Scientist: A tryptophan sits on a helix of our target, the FAD assembly factor SdhE from unclassified Gammaproteobacteria, among several arginines. The binder is an antibody Fv, numbered sequentially along its heavy chain (HC) and light chain (LC).

Target: MLVDNISKLRWRCRRGMRELDSVLINFLDNFFVDLNQEEKEMFASLLELPDPDLHSFILGNKLSDNEVLVNLLKLIRSSIKSIN

Starting design: VH: QVQLQQPGTELVKPGASVKLSCKASGYTSTRDAVHWVKQRPGQGLEWIGHIDPEDDYTNYNEKFKRMATLTVDKSSSTAYMQLSSLTSEDSAVYYCARDNNDKYKSLVYWGQGTSVTVSS VL: EIQMTQTTSSLSASLGDRVTISCRASQDISGYVNWYQQKPDGTVKLLIYYADNLHSGVPSRFSGSGSGTDYSLTISNLEQEDIATYFCQQYYSDEFTFGGGTKLEIK

The two are predicted to dock like this:
């Protein structure tokens, strides 16, 4: 499964936008392992979005009705403060 | 500016292997992947695969998965592709290229290509 | 795998013309298309990335467009140096694929 292949997930985190890529890769390398399976699958699904949508969720203020995604976005956005 | 240096020609006998090199000079990032592309005479471009120097992650086109092996020597900034069990259908020009992390995995830097001829 | 189809394999045009080269994907690829120029001597250069972004140093007479499955490269005001073969390439999937190429000749 994709969530079991960290290197493939890291390849998919490369979007070509320096800030977005740094957030995604930092989260993958430092926080992803602590996610439950449902959250891991949501992260993998998030990487399937087109870049504008992904950017709006991660770096913008886009909201979702999906409770798993809402909780995941809180974790990702919280992790931004750990980036130098 | 990045430059990718490839040998111009390789002559190989059927059934043998060849190891093609792609040496980078100039600034390179450890996150910029090295890609390999095949072109037979008069034909289009075929993507073979890539390798990421940072973690040695590889992806291959399924067509080439059993015959191509990609490696990187970070100390010499040289990527390699080994092609095994060559036949005349493998006679082609083989390009290396590097993508750019800031340009959406686009192949920004290209080598000049190595012409491989498989003949007895 | 995702197939990229360039139905026009060769194209003749005059200096100063505007030409459009088409590329169609076998599925929606969300704009994840690059365009390359290969000169007759074999030299390959990136022209357009992410469907419509002009790579630095590429003349502004080149432009890209499209969405979904249908993408185009447009060359306005053709010059002699534009004699080349043009390839689209998708990076939507982990396995990249190129279109078959469109050879442009100046008559």
């Amino acid at each position: 499964m994709l969530v079991d292949n960290i290197s493939k997930l890291r390849w998919r985190c490369r979007r070509g936008m320096r800030e977005l890529d740094s957030v995604l890769i930092n989260f993958l390398d430092n926080f992803f392992v602590d996610l439950n399976q449902e959250e891991k699958e949501m992260f993998a699904s998030l990487l399937e979005l087109p870049d504008p949508d992904l950017h709006s969720f991660i770096l913008g203020n886009k909201l979702s009705d999906n409770e798993v995604l809402v909780n995941l976005l809180k974790l990702i956005r919280s992790s931004i403060k750990s980036i130098n | 500016q990045v430059q990718l240096q490839q040998p111009g020609t390789e002559l190989v006998k059927p059934g043998a292997s060849v190891k093609l090199s792609c040496k980078a000079s100039g600034y390179t990032s450890t996150r910029d992947a090295v890609h390999w592309v095949k072109q037979r005479p008069g034909q289009g471009l075929e993507w073979i695969g890539h390798i990421d120097p940072e973690d040695d992650y590889t992806n291959y086109n399924e067509k080439f998965k059993r015959m191509a092996t990609l490696t990187v020597d970070k100390s010499s900034s040289t990527a390699y592709m080994q092609l095994s069990s060559l036949t005349s259908e493998d006679s082609a020009v083989y390009y290396c290229a590097r993508d750019n992390n800031d340009k959406y995995k686009s192949l920004v830097y290209w080598g000049q290509g190595t012409s491989v001829t498989v003949s007895s | 795998e995702i197939q990229m189809t360039q139905t026009t394999s060769s194209l003749s045009a005059s200096l100063g013309d505007r030409v459009t080269i088409s590329c169609r994907a076998s599925q929606d690829i969300s704009g994840y298309v690059n365009w390359y120029q290969q000169k007759p001597d074999g030299t390959v250069k990136l022209l357009i990335y992410y469907a419509d972004n002009l790579h630095s140093g590429v003349p502004s007479r080149f432009s890209g467009s499209g969405s979904g499955t249908d993408y185009s490269l447009t060359i306005s005001n053709l010059e002699q140096e534009d004699i080349a073969t043009y390839f689209c390439q998708q990076y939507y999937s982990d396995e990249f694929t190129f279109g078959g190429g469109t050879k442009l000749e100046i008559k």

How do they meet?

Colleague: Every structure and outcome here is computed, not measured. Target W11 lies against HC A33, H50, D52, Y57 and K105 and LC F96. Nearby, HC D55 pairs with target R10, and HC D99 with target R14.

Scientist: Take HC D102F/Y104F, in CDR-H3. D102 grazes target G16 and R18, while Y104 rests on target R15 and M17. Is this variant predicted to improve on the start?

Colleague: No, it is a step backward. No reliable pose emerges, so contacts cannot explain it, and neither mutation can be singled out.

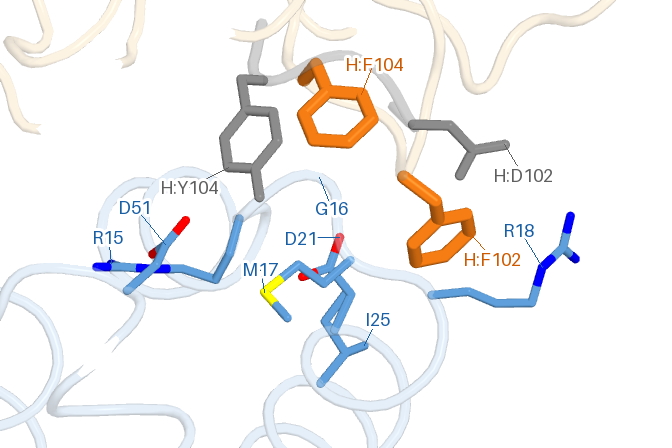
HC D102F/Y104F near target R15, G16, M17 and R18, with old side chains gray, new ones orange and target residues blue. Only one of the repeated predictions is pictured each time, with dashes for its possible hydrogen bonds; the text counts only contacts that most of the models share.

Scientist: Is HC Y104P alone, replacing that ring on target R15 and M17, worse at binding?

Colleague: No, it is predicted to be better, and becomes the parent sequence, on which the next mutation is made. Proline nestles against target R14, R15 and G16, although HC N101 and K105 lose their hydrogen bond and packing, respectively, with R14. Its compact, rigid ring may shape CDR-H3 to fit this target loop.

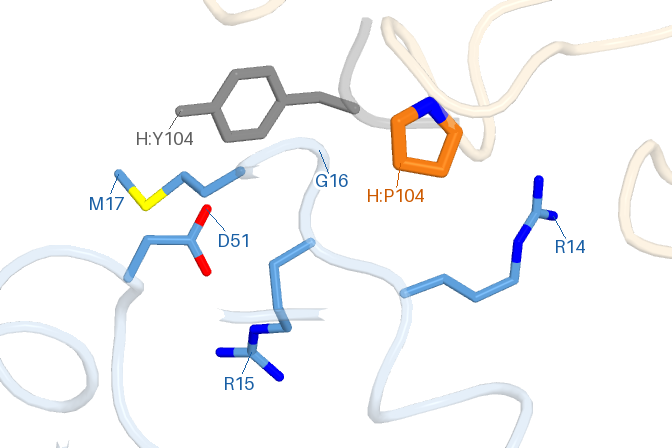
HC Y104P beside target R14, R15, G16 and M17.

Scientist: HC N100 brushes target R14, and LC F96 leans on target W11. Does HC N100G with LC F96L weaken binding?

Colleague: Yes, in the prediction it does. Neither replacement holds a contact. HC K105 loses its hydrogen bond to the W11 backbone, and the parent sequence's salt bridges from HC D55 to target R10 and HC D102 to target R18 disappear. A looser loop or poorer cover for the tryptophan could be responsible.

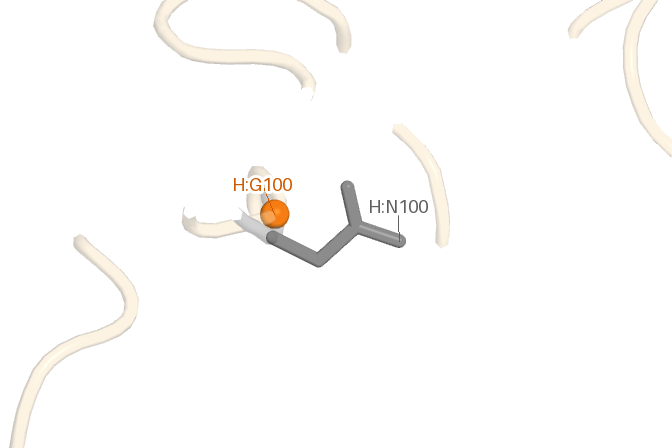
HC N100G, with no target residue near enough to draw.

Scientist: HC P104D replaces the proline lying along target R14 to G16. Does predicted binding match, exceed or fall short of the parent sequence's?

Colleague: It falls short, even though HC N101 and K105 regain their R14 contacts. The aspartate lands near target D51, so repulsion probably adds to the loss of proline's fit. Even this arginine-rich site has an acidic corner.

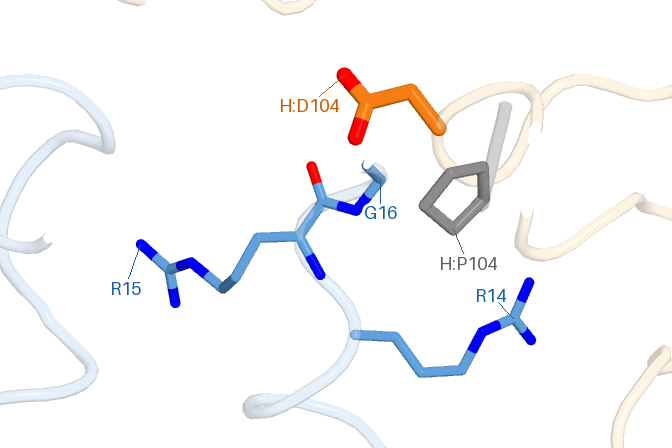
HC P104D near target R14, R15 and G16.

Scientist: HC D52 now only skims target W11, while HC K105 packs against it and hydrogen-bonds to its backbone. Tell me if HC D52N/K105M compromises binding.

Colleague: Yes, predicted binding suffers badly. Asparagine still skims W11, and methionine keeps the packing without the hydrogen bond. HC E54 takes over target R10 from HC D55, and HC D102 lets go of target R18. Losing lysine's amine is a plausible cause, but the mutations came together.

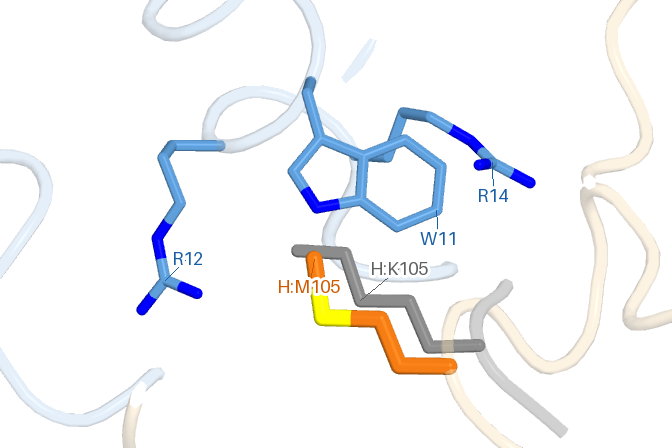
HC K105M beside target W11, R12 and R14.

Scientist: Would HC D52S, at that same marginal contact with target W11, be an improvement?

Colleague: Yes, a predicted improvement, and it is carried forward. Serine hardly reaches W11 either, but HC R31 now packs against target R14, and the HC N100 backbone hydrogen-bonds to that arginine. Perhaps a smaller side chain in CDR-H2 lets the neighboring loops settle closer.

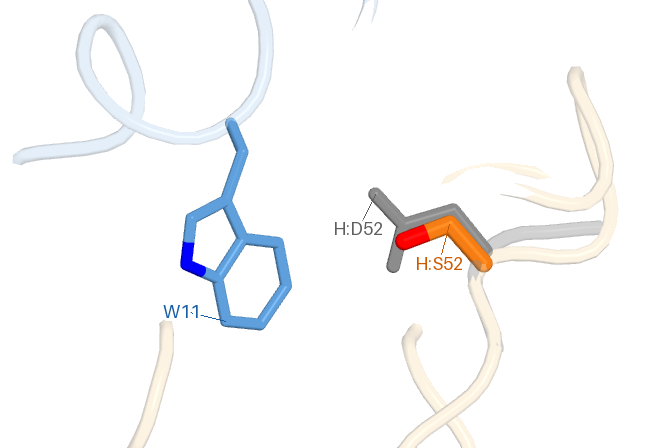
HC D52S next to target W11.

Scientist: LC V33, in CDR-L1, has no lasting contact with the target. Is LC V33L worse?

Colleague: No, it is computed to be equivalent, so valine stays. Leucine makes no lasting contact either, as suits a conservative swap outside the interface.

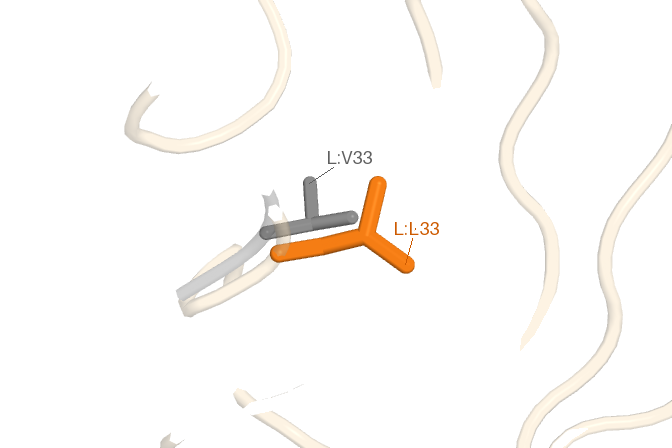
LC V33L, with no target residue within drawing range.

Scientist: LC S30 just reaches target P50, and LC Y92 holds no contact. Does LC S30Y/Y92K weaken binding?

Colleague: No, it strengthens predicted binding, and both mutations join the parent sequence. Y30 packs against P50, while K92 stays unengaged. Aromatic rings stack well on proline, which suggests an explanation, though neither mutation is tested alone.

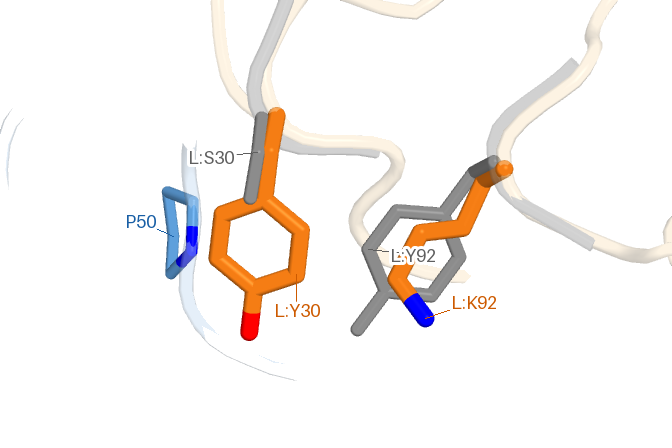
LC S30Y/Y92K with target P50.

Scientist: HC N101 lightly touches target R14, G16 and D21. Does HC N101W retain, exceed or fall short of the parent sequence's binding?

Colleague: The prediction falls short. Tryptophan does pack against R14, but HC R31 stops doing so, and LC F96 comes off target W11. The bulky ring seems to gain its contact by displacing others.

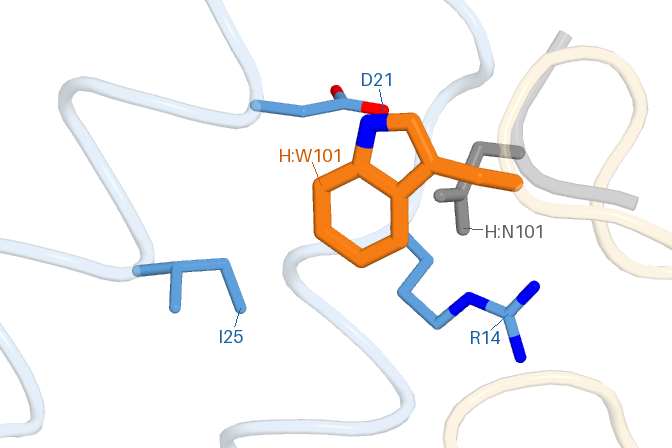
HC N101W among target R14, D21 and I25.

Scientist: HC D32 grazes target R14, and HC D102 forms a salt bridge with target R18. Does HC D32Y/D102Y compromise binding?

Colleague: Yes, severely, according to the model. Y32 only grazes R14, Y102 merely brushes target G16 and R18, and HC R31 loses its packing on R14. Removing negative charge opposite arginines probably hurts, though each mutation's share is unknown.

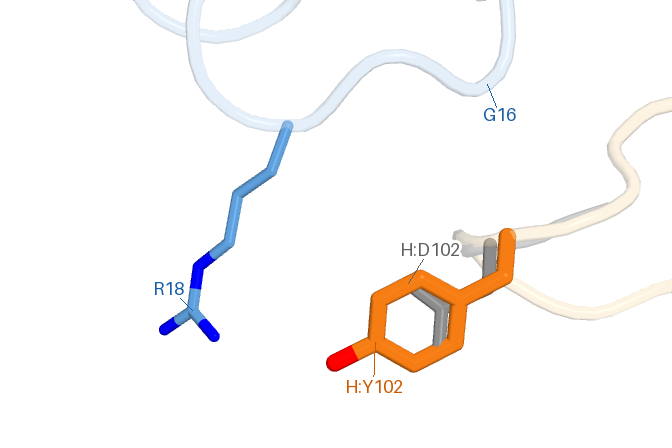
HC D102Y near target G16 and R18.

Scientist: HC Y57, in CDR-H2, covers target S7, K8 and W11. Is HC Y57H expected to improve on the parent sequence?

Colleague: No, they are roughly equal, and tyrosine stays. Histidine covers the same residues and hydrogen-bonds to S7, while HC D55 loses its bond to that serine. HC N59 gains one to target K8. The exchanges apparently balance.

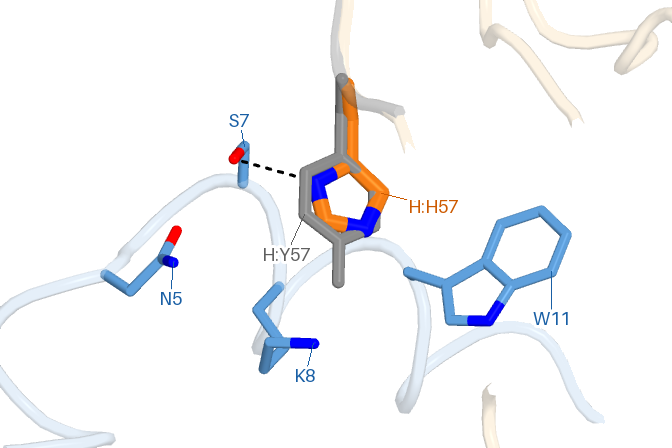
HC Y57H beside target S7, K8 and W11.

Scientist: HC Y57L/N100K replaces that same tyrosine and the asparagine whose backbone bonds to target R14. Is it worse?

Colleague: Yes, it is predicted to be worse. Leucine preserves the packing, and HC N59 again bonds to target K8. But K100 loses the backbone bond, and HC R31 no longer packs on R14. A positive charge beside that arginine may be unwelcome, though leucine cannot be cleared.

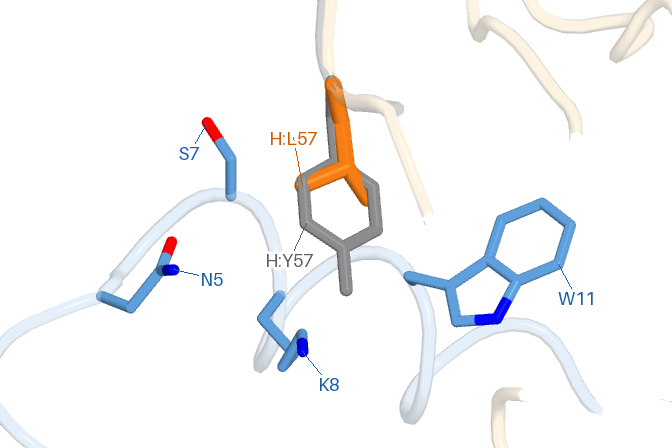
HC Y57L against target S7, K8 and W11.

Scientist: LC D94, in CDR-L3, forms salt bridges with target K8 and R12. Does LC D94S weaken binding?

Colleague: Yes, modelled binding weakens. Serine keeps no stable contact, presumably because a short, neutral side chain cannot replace a carboxylate between positive charges.

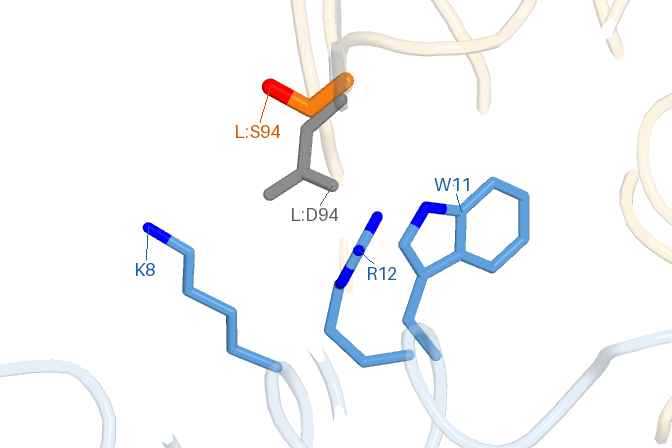
LC D94S near target K8, W11 and R12.

Scientist: With HC Y57F, the ring over target S7, K8 and W11 loses its hydroxyl. Does binding hold, rise or fall?

Colleague: It is predicted to hold, and the parent sequence is unchanged. Phenylalanine packs on the same residues, and HC N59 bonds to K8. The hydroxyl looks dispensable.

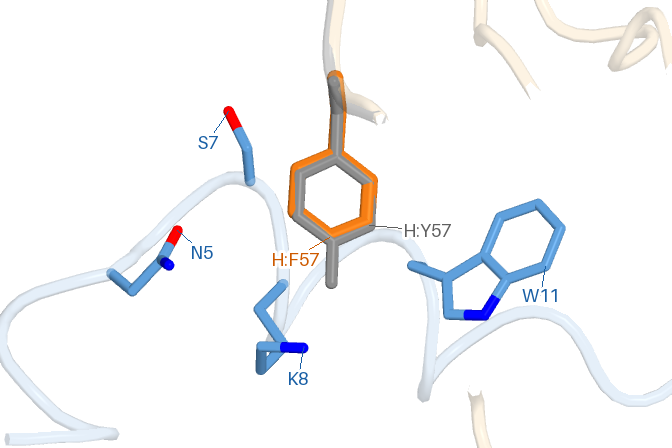
HC Y57F over target S7, K8 and W11.

Scientist: LC Y32 hydrogen-bonds to target R15 and to both the side chain and backbone of target D51, on which it also packs. LC Y50 skims target D51 and P52. Tell me if LC Y32I/Y50N compromises binding.

Colleague: Yes, the predicted loss is large. Neither replacement stays in contact. Isoleucine lacks tyrosine's reach and hydroxyl, making Y32 the likelier source of the damage, although Y50N may contribute.

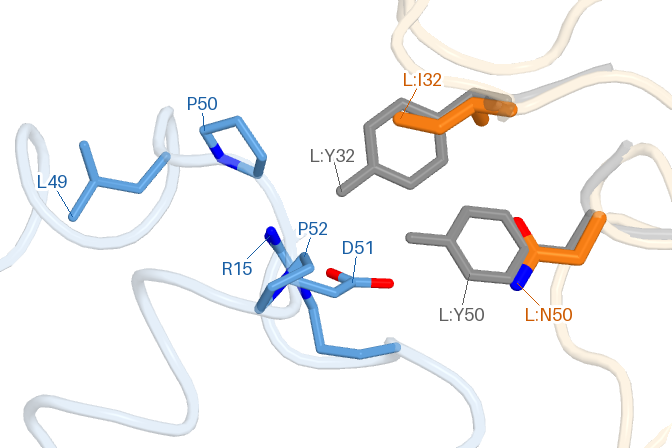
LC Y32I/Y50N near target R15, P50, D51 and P52.

Scientist: Which design comes out best overall?

Colleague: The one carrying HC D52S/Y104P and LC S30Y/Y92K. It is predicted to bind far better than the start, with a confidently modelled interface.

Final design: VH: QVQLQQPGTELVKPGASVKLSCKASGYTSTRDAVHWVKQRPGQGLEWIGHISPEDDYTNYNEKFKRMATLTVDKSSSTAYMQLSSLTSEDSAVYYCARDNNDKPKSLVYWGQGTSVTVSS VL: EIQMTQTTSSLSASLGDRVTISCRASQDIYGYVNWYQQKPDGTVKLLIYYADNLHSGVPSRFSGSGSGTDYSLTISNLEQEDIATYFCQQYKSDEFTFGGGTKLEIK

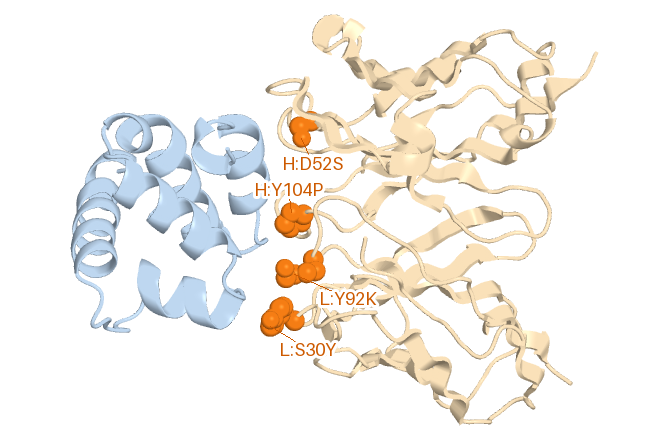
The final complex, with the target pale blue, the binder pale orange and the side chains that differ from the start as orange spheres.

Scientist: So what does this target want from a binder?

Colleague: The predictions favor enclosing target W11 with HC A33, H50, Y57 and K105 and LC F96, with the lysine also bonding to its backbone. Tyrosine, histidine and phenylalanine serve about equally at HC 57. Around that center, they favor aspartates facing the target's positive charges: LC D94 for K8 and R12, HC D55 for R10, HC D99 for R14 and HC D102 for R18.

They also favor a small serine at HC 52, proline at HC 104, and HC R31 and N100 seated against target R14. On the light chain, they favor Y32 linking target R15 and D51, and probably an aromatic at position 30 against target P50. They argue against an acid at HC 104, tryptophan's bulk at HC 101, and giving up established salt bridges or hydrogen bonds for packing alone.